# Reshaping a minibinder for 4-amino-4-deoxychorismate lyase

The target is 4-amino-4-deoxychorismate lyase from Cytophagales, or possibly one domain of it: MYPLLETIRCEGGKFYNLEAHQQRVNRAFQELWPQETPIQLQEYLQISTKLNIKQSYKYRIVYGLQVKEITITPYRIRPIQSLRLIEAPELQYHHKKEDRNALKVLFDQRGDCDDILITQNGYLTDTYYCNLACWNGKQWLTPENPLLRGTQRAKLIQEKVIIPASIHQNDLKNFEKVMLFNAMIDPEVLVVDVDNISFNR

The starting minibinder has 86 residues: EFEFEFEFEIGGKVYRVDSLEIVYSPNGNYVIFEVSVSDDDDDDDIIISVLFPQREWARLGGNPSAIILRLELEVIEIIDDIAEER

This is the structural model for those sequences.
Amino acid sequence: MYPLLETIRCEGGKFYNLEAHQQRVNRAFQELWPQETPIQLQEYLQISTKLNIKQSYKYRIVYGLQVKEITITPYRIRPIQSLRLIEAPELQYHHKKEDRNALKVLFDQRGDCDDILITQNGYLTDTYYCNLACWNGKQWLTPENPLLRGTQRAKLIQEKVIIPASIHQNDLKNFEKVMLFNAMIDPEVLVVDVDNISFNR
Amino acid sequence: EFEFEFEFEIGGKVYRVDSLEIVYSPNGNYVIFEVSVSDDDDDDDIIISVLFPQREWARLGGNPSAIILRLELEVIEIIDDIAEER
């Protein structure tokens, strides 16, 4: 069994969206280890005296039945301005797993693009690093069947910032831009022009 | 604190580890091996905590030498994983 991963934003001494991260851990335990008590993320979150209060940090927690390792990294948003469409109809990635080997094989096909945009049967799902939403001039539409149901995605749906929809790659021309987001990246911070999305032919 | 020093390279970037700190969990159930990893390009360290069950640590006599090579390999693997995750 591959260990699982939670990536939690820490900034200004605050851990963001911790309840959603804990809910994802609880769901993973219910599905994979239904007779075991889920780990409690809060028990492992301490503000180190070594941390700069003005810096964003990524708290990476690797766990199975118990927490195995914790890594605290200064975080800066990676610039992403271009995406390559990659079709992967059979890819499964339902739990946030430390072992991303299947995704890495696809990512290495990005060529000169900054990231990939994974499709399944022509429908958009995720990038390597992020969930996404497409802007049609009125609403942000997010793929209704992502590879990973990220914690930021769940929050943005609940807040009605993004709306789930079936989005086919042939419909990209009807959108202006795509925003990328995850636990560390807020909506509209990382935006890719639709013209910078390349088809993998 | 004791000597735990090595360097390694991943993706053309050199990482350096200078020391290891051993911290006992408040509930006594695990021992934390805390390592700060620096690189040539960044002023801020990556902080790695590896959690090891207390009963296994006690079985090894609480001796850091018994796990040094294993811990070194784990630190390298963790940094390699982080580099791939970007």

At the outset, the binder's fifth strand pairs with a target strand through backbone hydrogen bonds to Lys68, Ile70 and Ile72. The binder's second helix lies against the target's Glu69 and Thr71 and reaches its basic Lys58 and Arg60. All structures and binding effects here come from computation, not measurement. Each design modifies the best one so far, called the working design.

## 1. What does Ile48Val do to the pairing strand?

The binder's Ile48 only grazes the target's Ile70 and Thr71. Computed binding goes down sharply, and the replacement is dropped. Valine rests on Thr71 and the binder's Ser49 gains contact with Ile70, so the contacts leave the loss unexplained.

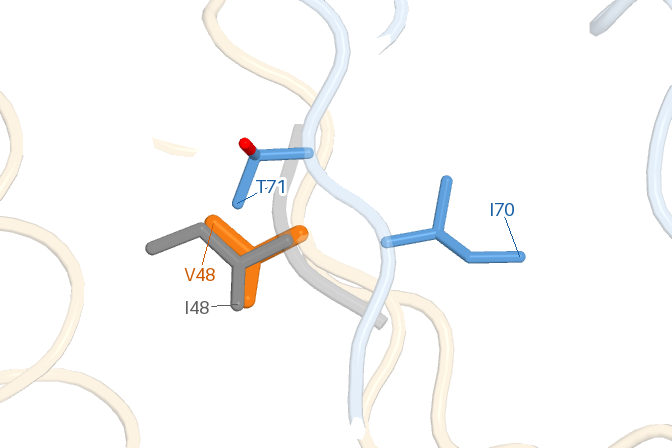
Ile48Val beside Ile70 and Thr71, with the old side chain gray, the new one orange and target residues blue. The close-ups each come from a single predicted structure, whose polar contacts are dashed; the text goes by what most predictions agree on, which may be fewer bonds.

## 2. How does Tyr30Ile fare?

Tyr30, on the binder's fourth strand, leans on the target's Tyr44. The predicted effect is strongly negative, so tyrosine stays. Isoleucine makes no lasting contact, and the binder's Leu51 loses its packing and backbone hydrogen bond with Lys68, suggesting that this end of the pairing loosens.

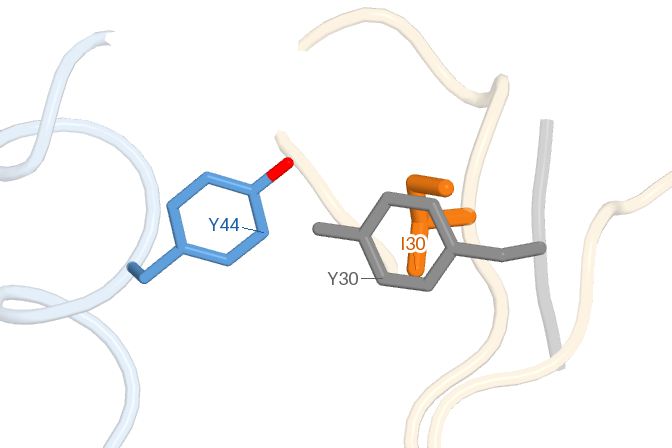
Tyr30Ile beside the target's Tyr44.

## 3. What happens with Ser36Ile/Ile48Val/Ser49Arg?

The binder's Ser36, on the fourth strand, brushes the target's Lys50. On the fifth, Ile48 skims Ile70 and Thr71, while Ser49 pairs with the Ile70 backbone. The combination is expected to enhance affinity and becomes the working design.

Ile36 lies against Lys50, Val48 meets Thr71, and Arg49 adds packing on Ile70 while keeping the backbone bond. More nonpolar contact may help, but no single replacement can take the credit, and Ile48Val alone was strongly unfavorable.

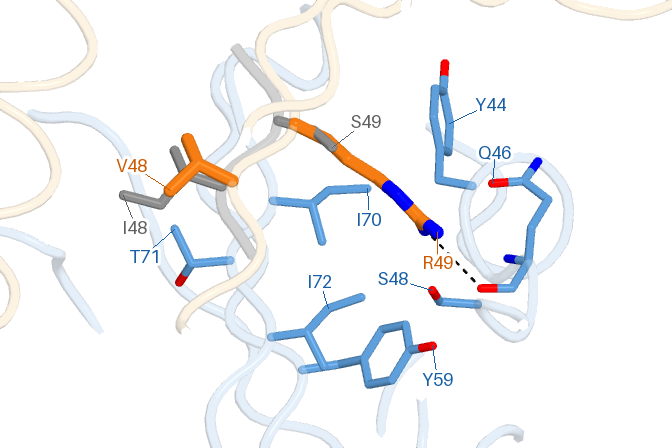
Ser49Arg and Ile48Val amid target residues including Ile70, Thr71 and Ile72.

## 4. What does Arg86Glu do at the tail?

The binder's last residue, Arg86, makes a backbone hydrogen bond to the target's Tyr129. With the charge reversed, computed binding goes up, and Glu86 is carried forward.

Glutamate keeps that bond and forms salt bridges with the target's Lys58 and Arg78, while the binder's Asp81 gains one with Lys97. An acid probably suits this basic patch better than another positive charge.

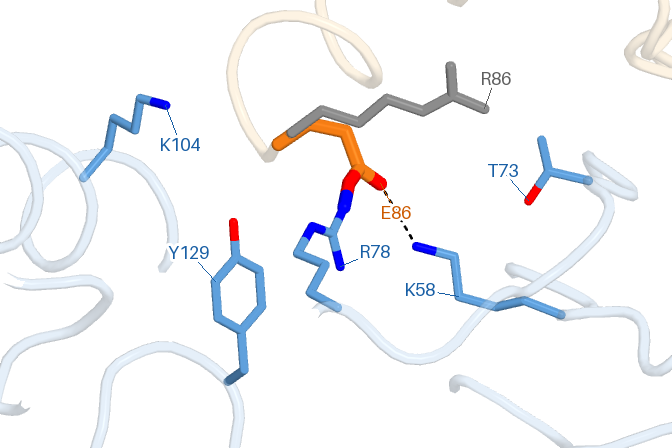
Arg86Glu with the target's Lys58, Thr73, Arg78, Lys104 and Tyr129.

## 5. And Glu85Tyr, next door?

Glu85, on the binder's second helix, forms a salt bridge with the target's Arg60, touches Arg100 and makes a backbone hydrogen bond to Tyr128. This design is less likely to bind, by the model, and is set aside. Tyrosine retains only the Arg100 contact, and neighboring Glu86 loses its Arg78 salt bridge and Tyr129 bond. Removing an acid appears to weaken the charged network.

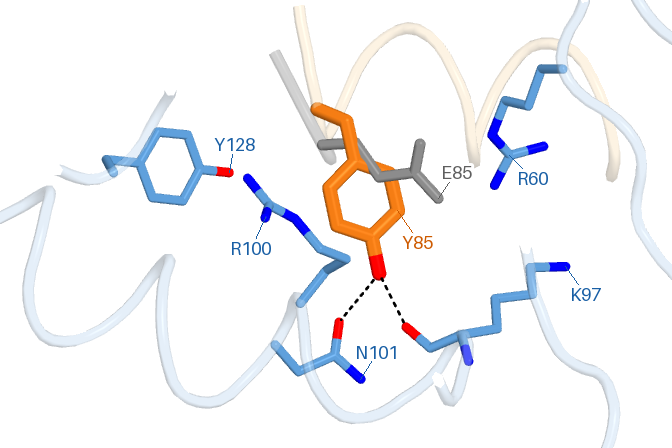
Glu85Tyr among target residues including Arg60, Arg100 and Tyr128.

## 6. Does Glu84Asp make a difference?

On the same helix, Glu84 makes a backbone hydrogen bond to the target's Lys104. Computed binding holds about steady, and glutamate stays. Aspartate has only glancing contact with Lys104 and Tyr128, so the lost bond seems to contribute little.

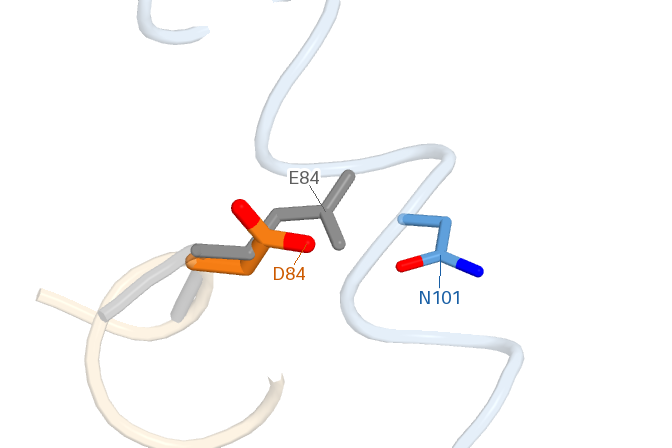
Glu84Asp near the target's Asn101.

## 7. What comes of Pro26Lys?

Pro26 sits in a binder loop with no consistent target contact. The predicted effect is about neutral, leaving the working design unchanged. Lysine finds no partner either, which probably explains the result.

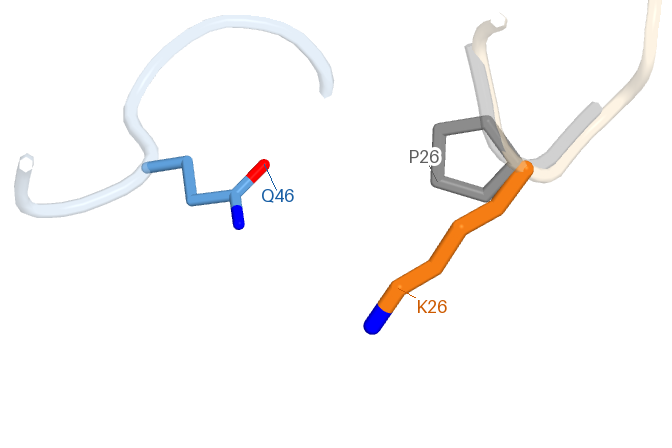
Pro26Lys near the target's Gln46.

## 8. How does the helix take Ile78Arg?

The binder's Ile78 rests against the target's Glu69. Arginine is computed to be highly unfavorable and is not kept. It forms a salt bridge with Glu69 and reaches Thr71, but the binder's Leu51 loses its backbone bond to Lys68. The longer, charged side chain may disturb the strand pairing, at a cost the salt bridge cannot repay.

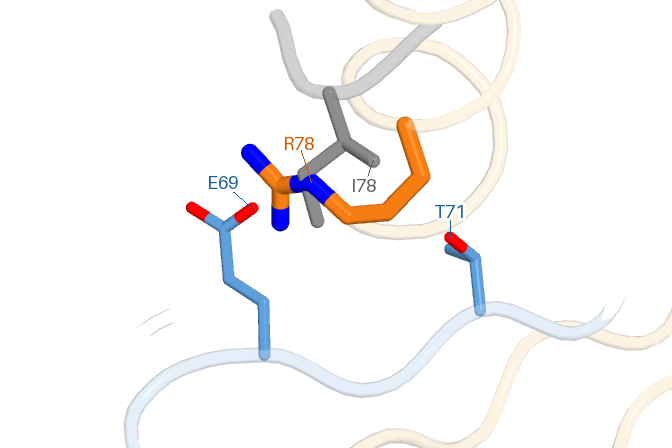
Ile78Arg with the target's Glu69 and Thr71.

## 9. What changes with Ile36Thr?

The binder's Ile36 lies along the target's Lys50. Predicted affinity hardly moves, and isoleucine remains. Threonine hydrogen-bonds to Lys50 instead. Lysine has both a hydrocarbon stem and a polar tip, so the two contacts may be a fair trade.

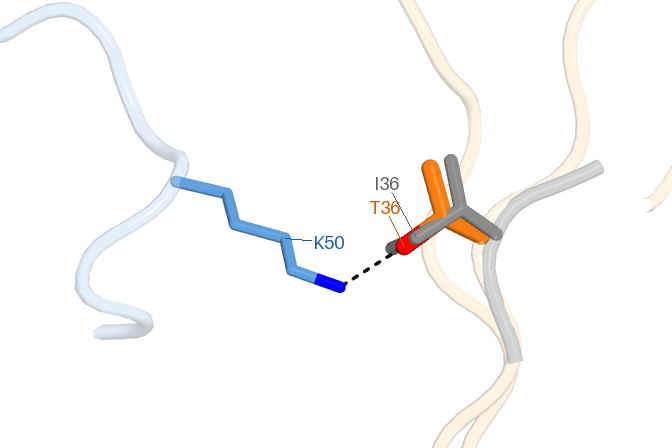
Ile36Thr beside the target's Lys50.

## 10. Does Ile82Thr shift the balance?

From the binder's second helix, Ile82 presses on the target's Arg60 and Thr71. The model finds this design about as likely to bind, and Ile82 stays. Threonine only skims those residues and Thr73, while the binder's Glu85 gains packing on Arg60. Snug contact at position 82 seems dispensable.

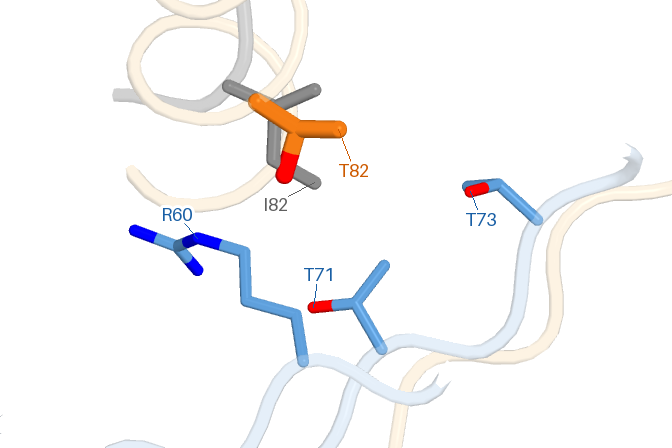
Ile82Thr with the target's Arg60, Thr71 and Thr73.

## 11. What does Leu51Pro mean for the strand?

The binder's Leu51 touches the target's Tyr44 and the stretch from Val67 to Ile70, with a backbone bond to Lys68. Computed binding is essentially unchanged, and leucine is retained. Proline, which has no amide hydrogen, loses the bond and keeps only the Tyr44 and Val67 contacts. Its rigid, nonpolar ring may compensate.

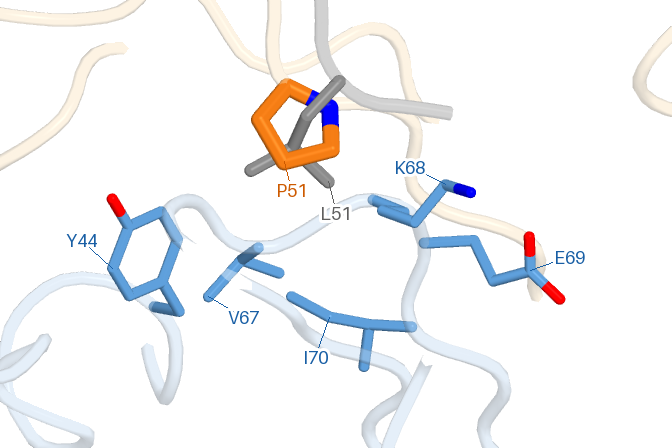
Leu51Pro with the target's Tyr44 and Val67 through Ile70.

## 12. Where does Tyr30Ser lead?

The binder's Tyr30 still sits against the target's Tyr44. The predicted effect is positive, and Ser30 joins the working design. Serine scarcely reaches the target's Gln66, but the binder's Arg49 now lies against the target's Ile47 and hydrogen-bonds to its Thr49.

Isoleucine also gave up the Tyr44 contact, in an earlier background, so that loss alone cannot explain both outcomes. A small polar residue may let the surfaces settle in a way that a branched, nonpolar one does not.

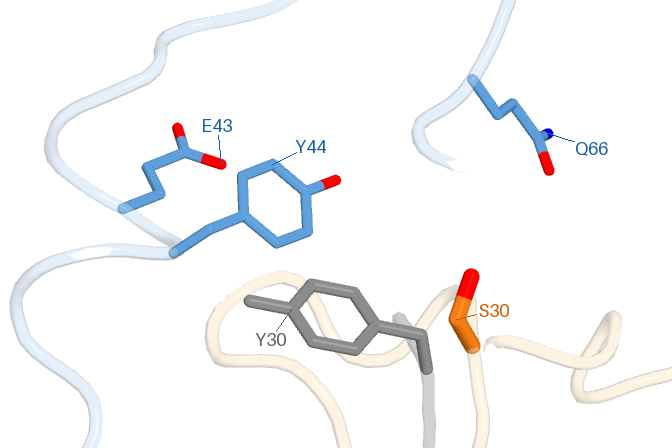
Tyr30Ser with the target's Glu43, Tyr44 and Gln66.

## 13. What is the effect of Ile46Trp?

Ile46, on the binder's pairing strand, contacts the target's Thr73. The replacement is expected to reduce affinity and is discarded. Tryptophan covers both Thr73 and Pro74, but the binder's Arg49 lets go of the target's Ile47 and Thr49. The bulky ring may shift the strand.

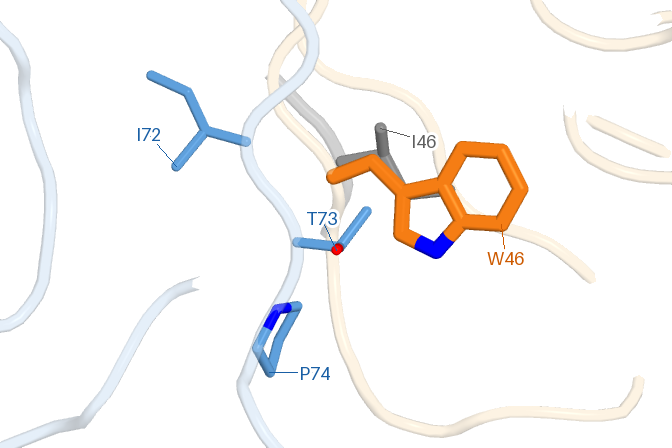
Ile46Trp with the target's Ile72, Thr73 and Pro74.

## 14. How does Ile82Pro compare?

The binder's Ile82 still meets the target's Arg60 and Thr71. Computed binding goes down steeply, so isoleucine stays. The model cannot place this binder reliably, leaving no contacts to interpret. Since threonine was tolerated, the likely cause is proline disrupting the helix backbone.

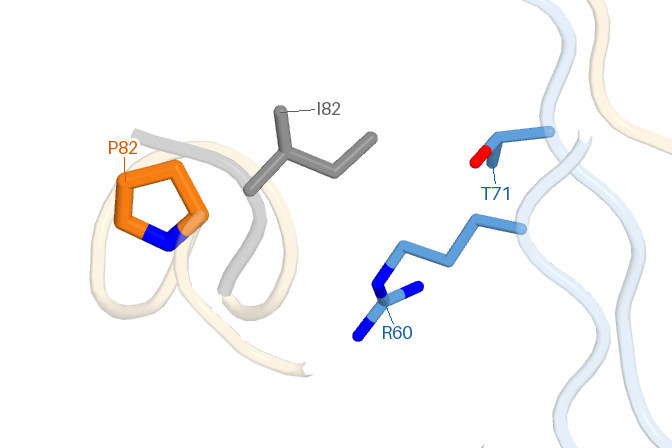
Ile82Pro laid onto the working design's pose, near the target's Arg60 and Thr71.

## 15. Does Pro26Ala matter?

In the current working design, the binder's Pro26 touches the target's Glu43. Alanine is computed to be unfavorable and is not adopted. It has no stable contact, and the binder's Arg49 trades the target's Ile47 and Thr49 for a bond to the Gln46 backbone. Proline may matter more now that it reaches the target, which it did not when lysine was tolerated.

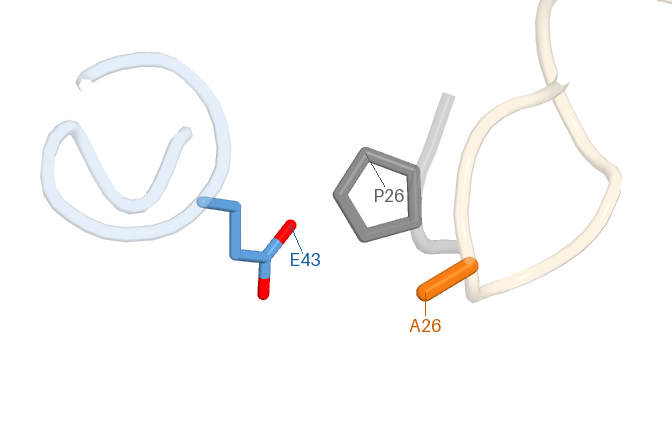
Pro26Ala near the target's Glu43.

## 16. What follows from Leu51Lys?

The binder's Leu51 nestles against the target's Tyr44 and Val67 through Ile70. By the model, this design is far less likely to bind, and leucine stays. Lysine keeps the Lys68 backbone bond, touches Val67 and hydrogen-bonds to Tyr44, but loses packing from Lys68 to Ile70. The binder's Arg49 also loses contacts. Proline shed similar packing without penalty, so a charge in this largely nonpolar spot is the likelier problem.

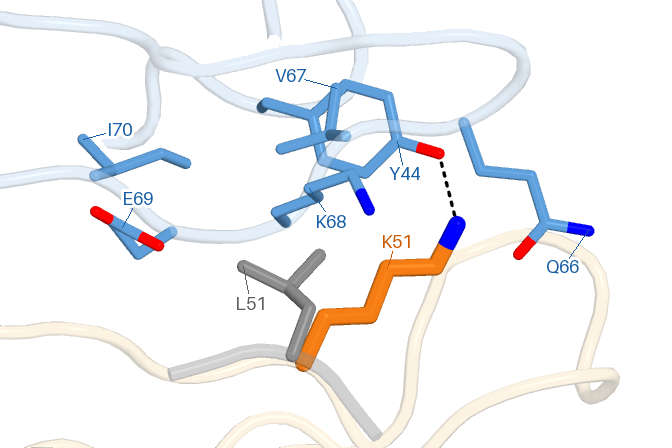
Leu51Lys with the target's Tyr44 and Gln66 through Ile70.

## What does this target want from a binder?

The best design carries Tyr30Ser/Ser36Ile/Ile48Val/Ser49Arg/Arg86Glu and is predicted to bind far better than the start: EFEFEFEFEIGGKVYRVDSLEIVYSPNGNSVIFEVIVSDDDDDDDIIVRVLFPQREWARLGGNPSAIILRLELEVIEIIDDIAEEE

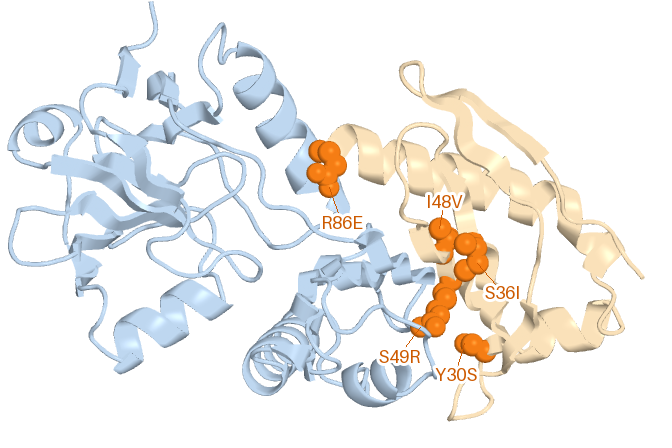
The final complex, with the target pale blue, the binder pale orange and side chains that differ from the start as orange spheres.

The predictions favor a paired strand, with the binder's Ile47, Arg49 and Leu51 bonded to the backbone of the target's Ile72, Ile70 and Lys68. Around it, they prefer a nonpolar residue at binder position 51, isoleucine over tryptophan at 46, a small serine at 30, and proline at 26 once that loop meets the target. Ile36, Val48 and Arg49 are supported only as a group, and threonine serves about as well at 36.

At the binder's tail, the predictions favor acids at 85 and 86, facing the target's Arg60, Lys58 and Arg78. Along the helix, they prefer isoleucine at 78 and accept isoleucine or threonine at 82. They weigh heavily against isoleucine at 30, lysine at 51, arginine at 78 and proline at 82, and suggest judging each new contact by what it displaces elsewhere.